# Side-chain replacements in a minibinder against YoeB

The target was the bacterial putative mRNA interferase YoeB: MSFHIEFSQEALDELKFYKDSGNKKLYKKIFDLISSISETPFSGIGKPEPLKNNLSGFGSRRINKEYRLVYKIKNDTIEILSIKGHYTN

The starting design was an 89-residue minibinder: MSAEEWIRRSEPENIRSFQRFQSLVFLLVPAILFAAEGDGRGEGEARRELREALRLMEEIYRRFSRRASPRQRREMEEELEELRRLLRQ

Predicted structure:
């Protein structure tokens, strides 16, 4: 079973920035993480963690030492919120 | 998930937003290109996947361009031309 993936505008703007930088390793990692998230949102590569506090349905995956994919699960859809690890407050 | 599976999940029966076009441009296309550069294997497959992504981008453009802002239309046209140029190599 797999989820439908959507992107926030913030995540897309971040991807555009990284596309222009030509960081191949980053893109490969992000694509692999999204594939993993779409299949198993809370297990798999990237040290998945549910985000605590009052943010039900949120998770993250580690991209590298500095960046995390932050996403939200809604019904059958996962929205990628941020590539740099920002939470929605 | 493969580029082909991603493309199928992005089929435009219910294209609702400019963000679908942007996700093809800023995540899927770069991921295909960078994977092909990794070992050279699958260059023919990568070109096939890029042609499929281009067809989907063109269809989204046709369906959405009437509702798009001038800035959104210019961005879509620029990215389409860039991918067409790449595939002519």
């Amino acid at each position: 079973m797999s989820f439908h993936i959507e992107f926030s505008q913030e995540a897309l703007d971040e991807l555009k920035f990284y596309k222009d930088s030509g960081n191949k390793k980053l893109y490969k990692k992000i694509f692999d993480l999204i594939s993993s998230i779409s299949e198993t949102p809370f297990s798999g590569i990237g040290k998945p963690e549910p985000l605590k506090n009052n943010l039900s349905g949120f998770g993250s995956r580690r991209i590298n030492k500095e960046y995390r994919l932050v996403y939200k699960i809604k019904n059958d859809t996962i929205e990628i919120l941020s590539i740099k690890g920002h939470y929605t407050n | 998930m493969s580029a082909e599976e991603w493309i199928r999940r992005s089929e435009p029966e219910n294209i609702r937003s400019f963000q679908r076009f942007q996700s093809l441009v800023f995540l899927l296309v770069p991921a295909i290109l960078f994977a092909a550069e990794g070992d050279g294997r699958g260059e023919g497959e990568a070109r096939r996947e890029l042609r499929e992504a281009l067809r989907l981008m063109e269809e989204i453009y046709r369906r959405f361009s009437r509702r798009a802002s001038p800035r959104q239309r210019r961005e879509m046209e620029e990215e389409l031309e860039e991918l067409r140029r790449l595939l002519r190599q």

The site on YoeB combined a hydrophobic surface (Phe7, Leu12, Leu15, Tyr27, Phe31 and Ile34) with several lysines (Lys16, Lys19, Lys24 and Lys28). The binder met it mainly through helix 2, with further contacts from helix 4 and the amino-terminal region. Every structure and outcome described here was computed, and no binding was measured. Each mutant was made from, and compared with, the best design up to that point, called the parent sequence.

(1) Binder glutamate 82 was changed to leucine. The glutamate, on helix 4, only grazed target Lys19. Predicted affinity fell sharply, and the mutant could not be placed on the target with confidence. Even a glancing carboxylate may have offered useful attraction to the lysine, which a neutral leucine could not supply.

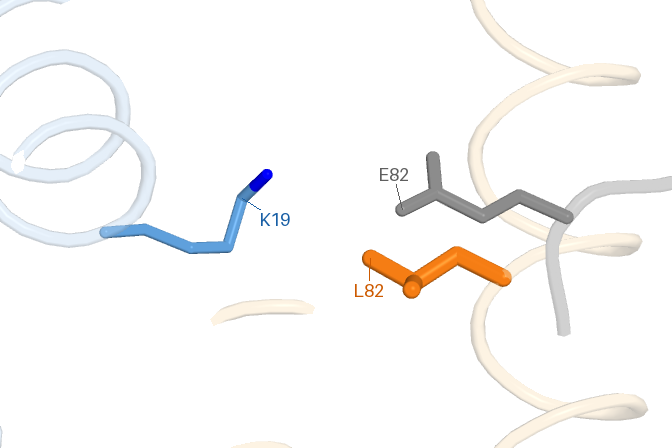
Glutamate 82 to leucine beside target Lys19, with the old side chain in gray, the new one in orange and the target in blue. Dashes in these pictures mark polar contacts in a single prediction; the discussion ignores those that don't recur across predictions.

(2) Binder phenylalanine 26, on helix 2, was changed to leucine. It had rested against target Leu15, Lys16 and Lys19 and shared a backbone hydrogen bond with target Tyr27. The mutant ranked worse and gave no reliable binding geometry. A broad ring probably covered the hydrocarbon stems of the lysines better than leucine could.

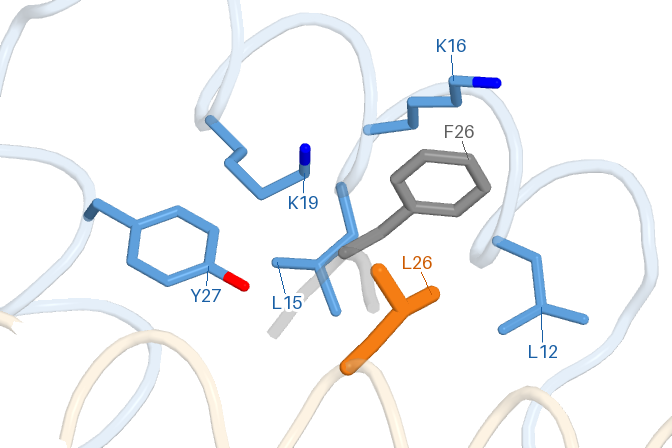
Phenylalanine 26 to leucine, with target Leu12, Leu15, Lys16, Lys19 and Tyr27.

(3) Farther along helix 2, binder phenylalanine 34, which lay against target Lys24 and Tyr27, was changed to valine. Predicted affinity was essentially unchanged, and the parent sequence was kept. Valine retained only the Lys24 contact. Elsewhere, binder Arg9 lost its hydrogen bond to target Ser2, while binder Glu5 no longer sat near the like charge of target Glu39, so small losses and gains may have cancelled.

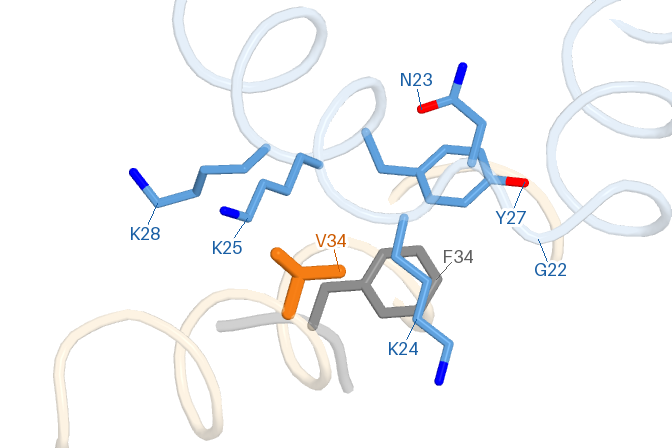
Phenylalanine 34 to valine, with target residues including Lys24, Tyr27 and Lys28.

(4) Binder glutamine 19, a helix 2 residue touching target Leu12, was changed to threonine. The replacement was predicted to diminish binding, and the binder's placement became uncertain. Threonine is shorter and branches next to the backbone, so it may have both fallen short of Leu12 and suited the helix less well.

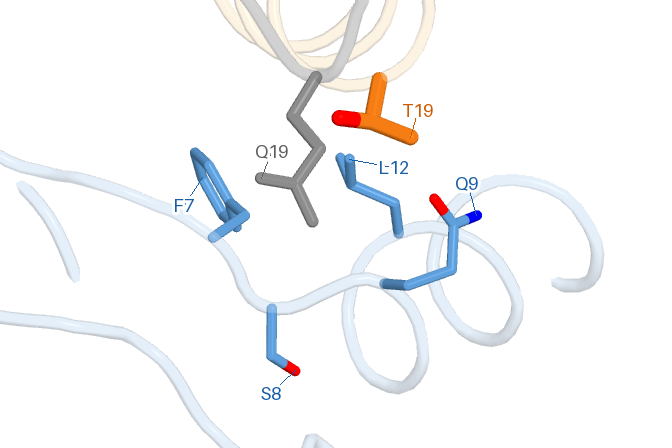
Glutamine 19 to threonine, with target Phe7, Ser8, Gln9 and Leu12.

(5) Binder leucine 27 was changed to phenylalanine. From the middle of helix 2, the leucine had contacted target Phe7, Leu15, Tyr27 and Phe31. Predicted affinity rose, and this mutant became the parent sequence. The ring kept Phe7 and Phe31 and exchanged the other two contacts for target Ile34, while the hydrogen bond from binder Arg9 to target Ser2 disappeared. A larger, flat side chain plausibly fitted this aromatic patch better.

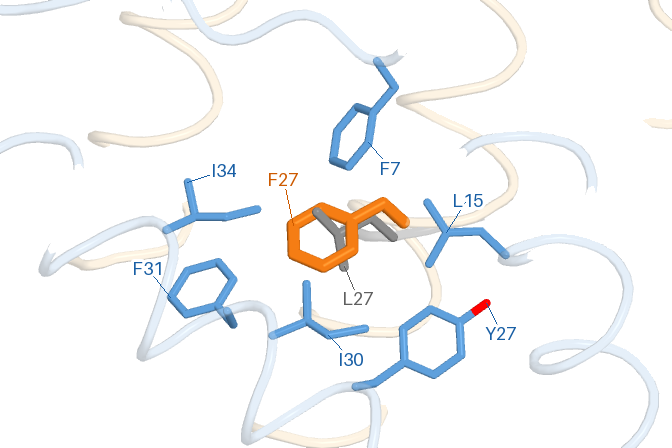
Leucine 27 to phenylalanine, with target Phe7, Leu15, Tyr27, Ile30, Phe31 and Ile34.

(6) The binder's new phenylalanine 27, set against target Phe7, Phe31 and Ile34, was changed to methionine. This mutant ranked far worse. Methionine touched the same residues, and the binder even gained hydrogen bonds from Arg9 to target Ser2 and the Phe3 backbone, plus a salt bridge from Arg20 to target Glu6. The contacts did not explain the drop, though a flexible chain may have filled the patch less well than a rigid ring.

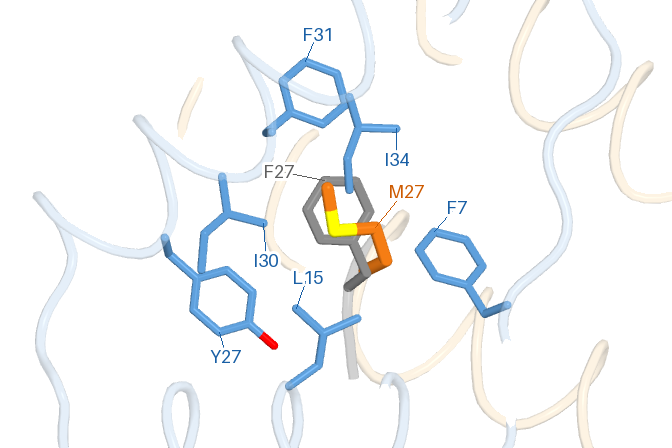
Phenylalanine 27 to methionine, with target residues including Phe7, Phe31 and Ile34.

(7) Binder glutamine 22, on helix 2, was changed to valine. It had formed a hydrogen bond with target Gln9 and leaned on target Leu12. The replacement was expected to reduce affinity greatly, and no dependable arrangement of the complex emerged. Valine lacks both the reach and the amide of glutamine, so loss of the hydrogen bond was a likely cause.

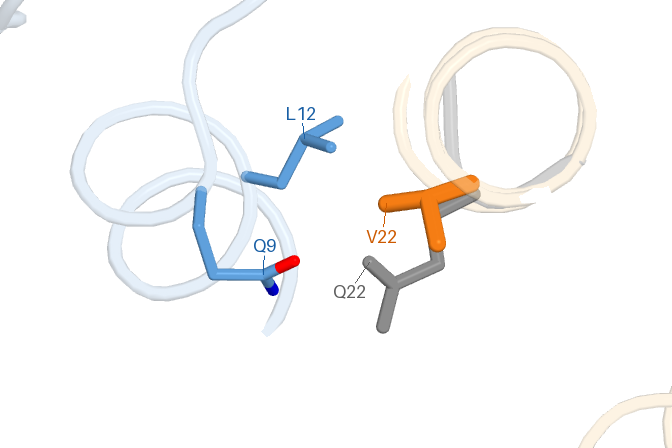
Glutamine 22 to valine, with the mutant superposed on the earlier design's pose beside target Gln9 and Leu12.

(8) Binder glutamate 11, a loop residue with no persistent target contact, was changed to methionine. The mutant ranked about level with the parent sequence and was not adopted. Methionine just brushed target Ile5, probably burying too little surface to matter.

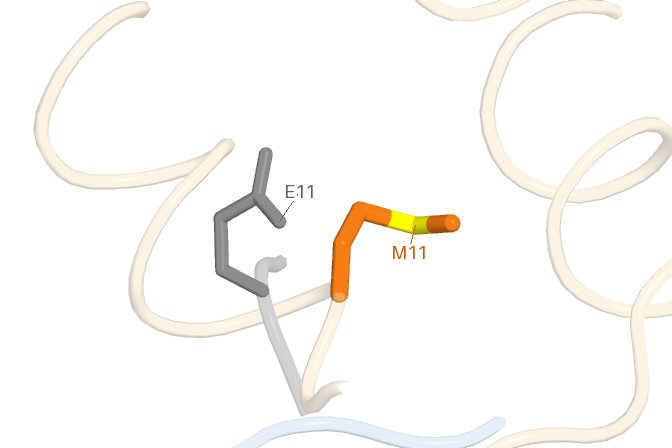
Glutamate 11 to methionine, with no target residue near enough to draw.

(9) Binder phenylalanine 34, still against target Lys24 and Tyr27, was changed to isoleucine. Predicted affinity held steady, and phenylalanine stayed. Isoleucine preserved both contacts, and a salt bridge appeared between binder Glu75 and target Lys16. Together with the valine mutant, this suggested that position 34 accepted hydrophobic side chains of several sizes.

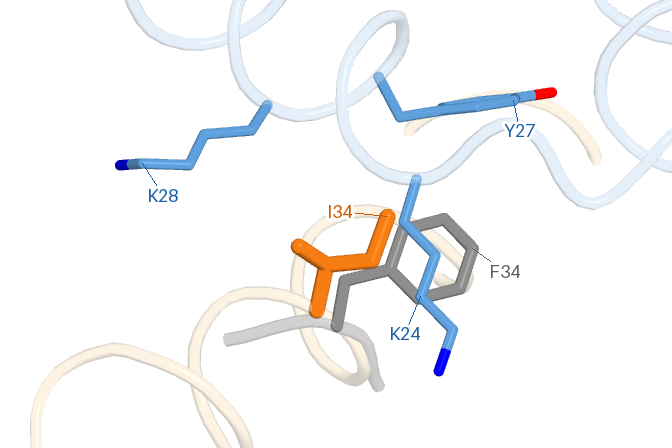
Phenylalanine 34 to isoleucine, with target Lys24, Tyr27 and Lys28.

(10) Binder serine 2, in the amino-terminal loop and without a lasting target contact, was changed to proline. There was no appreciable change in predicted binding, so the parent sequence stood. Proline found no steady partner either, and stiffening the chain here apparently had little bearing on the interface.

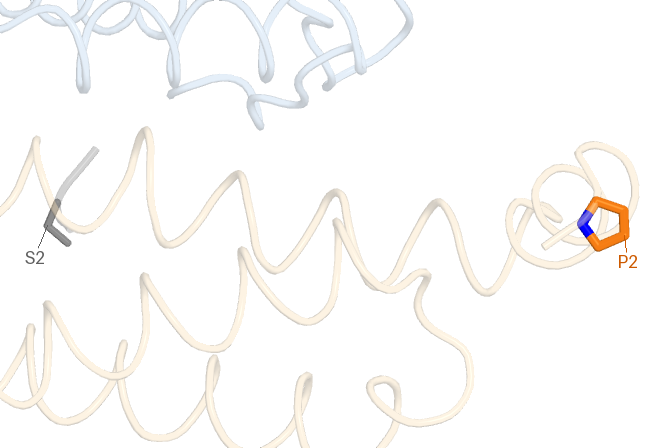
Serine 2 to proline, with the old binder superposed on the new pose and no target residue near enough to draw.

(11) Binder proline 30, which sat within helix 2 against target Lys19 and Tyr27, was changed to methionine. The replacement was predicted to destabilize the complex severely, leaving no trustworthy pose. Although proline usually disfavors helices, its compact ring or the local shape it imposed may have let this helix lie close to the target, where a long methionine could have crowded it.

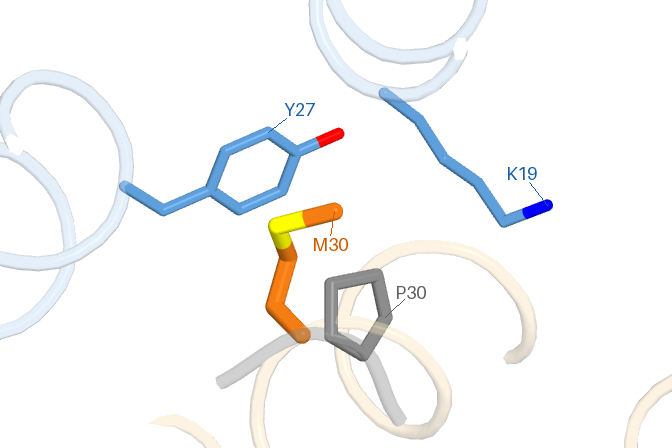
Proline 30 to methionine, with the mutant superposed on the earlier design's pose beside target Lys19 and Tyr27.

(12) Binder phenylalanine 27 was changed to aspartate, at the spot where the ring met target Phe7, Phe31 and Ile34. Predicted affinity fell steeply, and the mutant had no well-defined position on the target. Burying a carboxylate among nonpolar side chains would strip away its water without offering a compensating charge, which probably added to the cost of losing the ring.

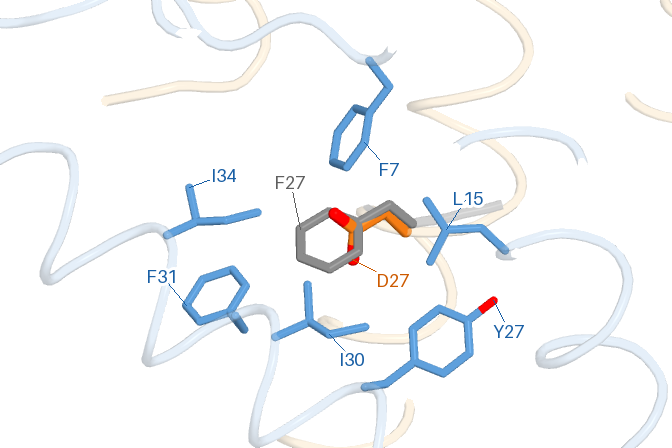
Phenylalanine 27 to aspartate, with the mutant superposed on the earlier design's pose near target Phe7, Phe31 and Ile34.

(13) Binder phenylalanine 27, with those same neighbors, was next changed to tyrosine. This replacement was expected to enhance affinity and was carried forward. Tyrosine maintained the contacts with target Phe7, Phe31 and Ile34, and binder Phe34 now also reached target Lys28. No hydrogen bond to the target appeared for the hydroxyl, so the gain may have come from subtly different seating of the helix.

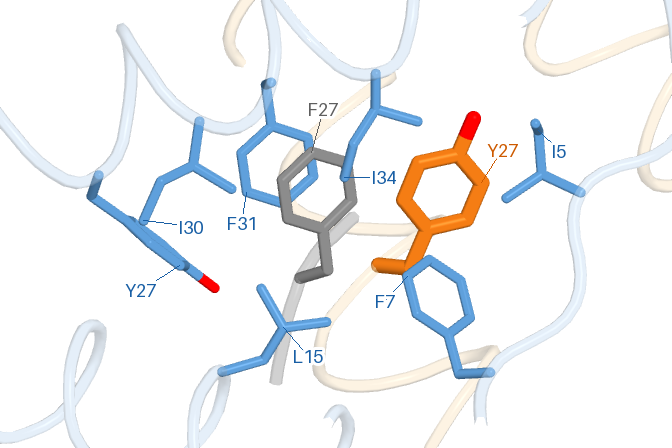
Phenylalanine 27 to tyrosine, with target residues including Ile5, Phe7, Phe31 and Ile34.

(14) Binder glutamate 79, on helix 4, was changed to threonine. It had formed a salt bridge with target Lys19. The mutant ranked much worse than the parent sequence. Threonine made no consistent contact, although binder Ser23 came to touch target Phe7. As with the replacement at position 82, the result suggested that Lys19 was best met by negative charge from helix 4.

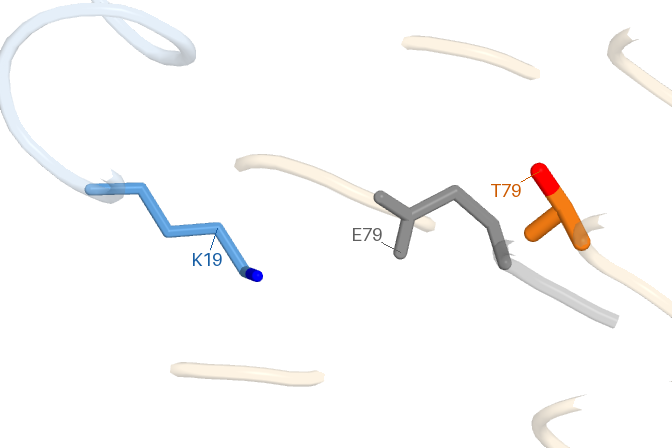
Glutamate 79 to threonine, with target Lys19.

(15) Binder glutamine 22, the hydrogen-bond partner of target Gln9 and a neighbor of Leu12, was changed to tryptophan. The replacement was predicted to diminish binding strongly. Tryptophan lay against target Phe7 and Leu12 but made no bond to Gln9. Binder Gln19 gained a hydrogen bond to the target Phe7 backbone, and binder Phe26 picked up target Leu15. Since both a small and a large nonpolar residue fared badly here, the polar pairing probably mattered more than added surface.

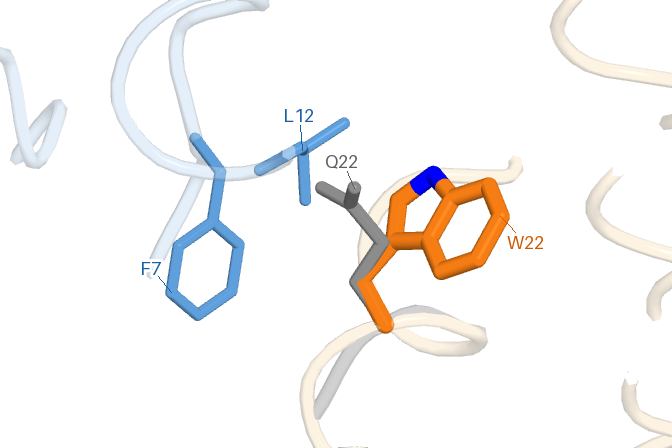
Glutamine 22 to tryptophan, with the old binder superposed on the new pose beside target Phe7 and Leu12.

(16) Binder phenylalanine 26 was changed to tyrosine. In this parent sequence it touched target Lys16 and Lys19 and had a backbone hydrogen bond with target Tyr27. The replacement was predicted to boost binding, and the mutant became the new parent sequence. Tyrosine contacted target Leu15 as well as both lysines, while the backbone bond was lost. It probably preserved the flat surface that leucine had lacked, while adding a polar tip suited to the charged surroundings.

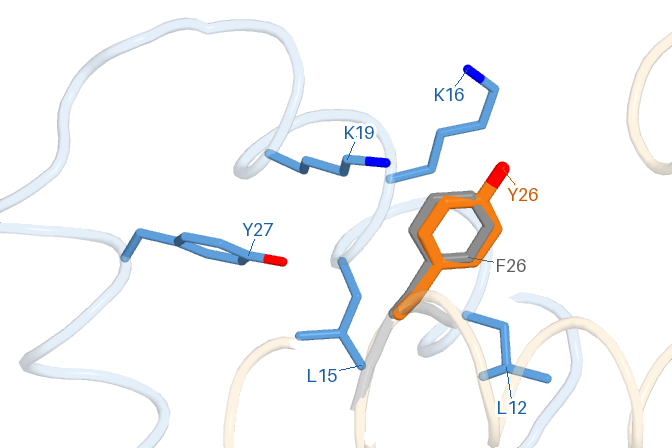
Phenylalanine 26 to tyrosine, with target Leu12, Leu15, Lys16, Lys19 and Tyr27.

(17) With Tyr26 in place, binder tyrosine 27, which rested on target Phe7, Phe31 and Ile34, was changed back to phenylalanine. Predicted affinity fell by a large margin. The ring kept the same partners, binder Ser23 touched target Phe7, and binder Tyr26 gained a backbone hydrogen bond with target Tyr27. These contacts did not account for the loss, but tyrosine had now outranked phenylalanine at binder position 27 with either aromatic residue at position 26.

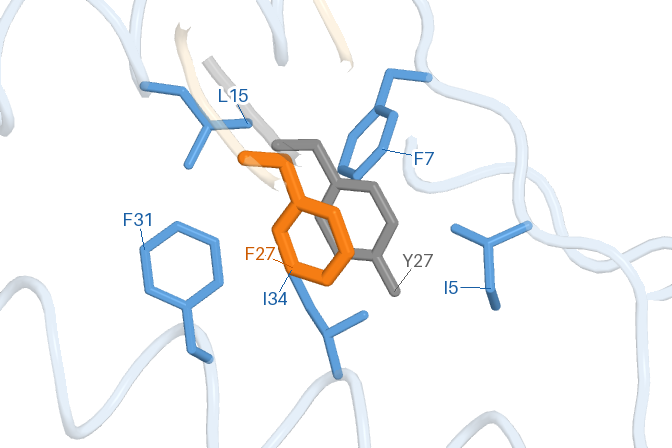
Tyrosine 27 to phenylalanine, with target Ile5, Phe7, Leu15, Phe31 and Ile34.

(18) Binder glutamate 13, near the start of helix 2 and with no stable target contact, was changed to arginine. The mutant ranked worse and was set aside. Arginine likewise found no steady partner, and the only new contact was a backbone hydrogen bond between binder Tyr26 and target Tyr27. The cause was presumably indirect: a positive charge is less favorable at a helix's amino end, and it may also have weakened attraction to the lysine-rich site.

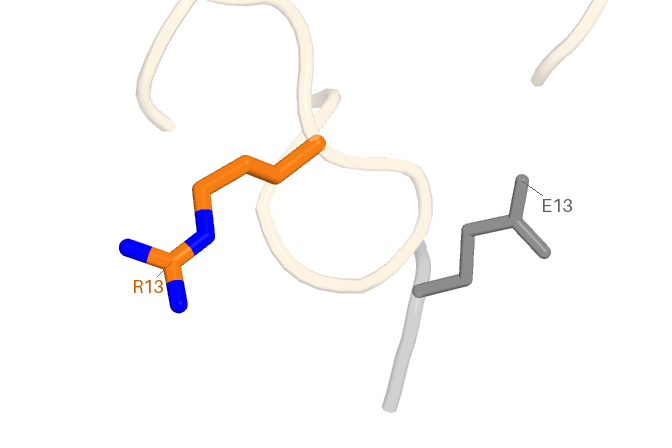
Glutamate 13 to arginine, with the old binder superposed on the new pose and no target residue near enough to draw.

The best design overall was mutant 16, which carried phenylalanine 26 to tyrosine and leucine 27 to tyrosine. It ranked far better than the starting design, and its interface was predicted with confidence.

Its sequence was: MSAEEWIRRSEPENIRSFQRFQSLVYYLVPAILFAAEGDGRGEGEARRELREALRLMEEIYRRFSRRASPRQRREMEEELEELRRLLRQ

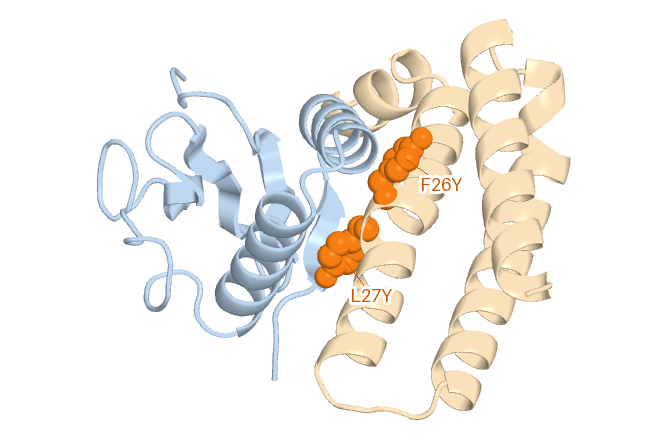
The final complex, with the target in pale blue, the binder in pale orange and the side chains that differ from the start as orange spheres.

Against this target, the predictions favored a helix with two adjacent aromatic residues at its center. Binder position 27 covered target Phe7, Phe31 and Ile34, where tyrosine ranked best and phenylalanine beat leucine, methionine and aspartate. Binder position 26 also favored tyrosine, lying across target Leu15, Lys16 and Lys19. Binder Pro30, Ala31 and Phe34 extended the nonpolar surface over target Tyr27 and Phe31, and position 34 had tolerated valine or isoleucine in earlier parent sequences.

Around that core, the predictions favored keeping binder Gln19 and Gln22 against target Leu12, with Gln22 hydrogen-bonded to target Gln9. They also favored acidic side chains facing the lysines: in the final model, binder Glu79 and Glu82 both paired with target Lys19, and the untested Glu37 paired with target Lys24. The changes to avoid were removing either central ring, putting a nonpolar residue at position 22, shortening Gln19 to threonine, exchanging Pro30 for a long side chain, neutralizing the partners of Lys19, and reversing the charge of Glu13.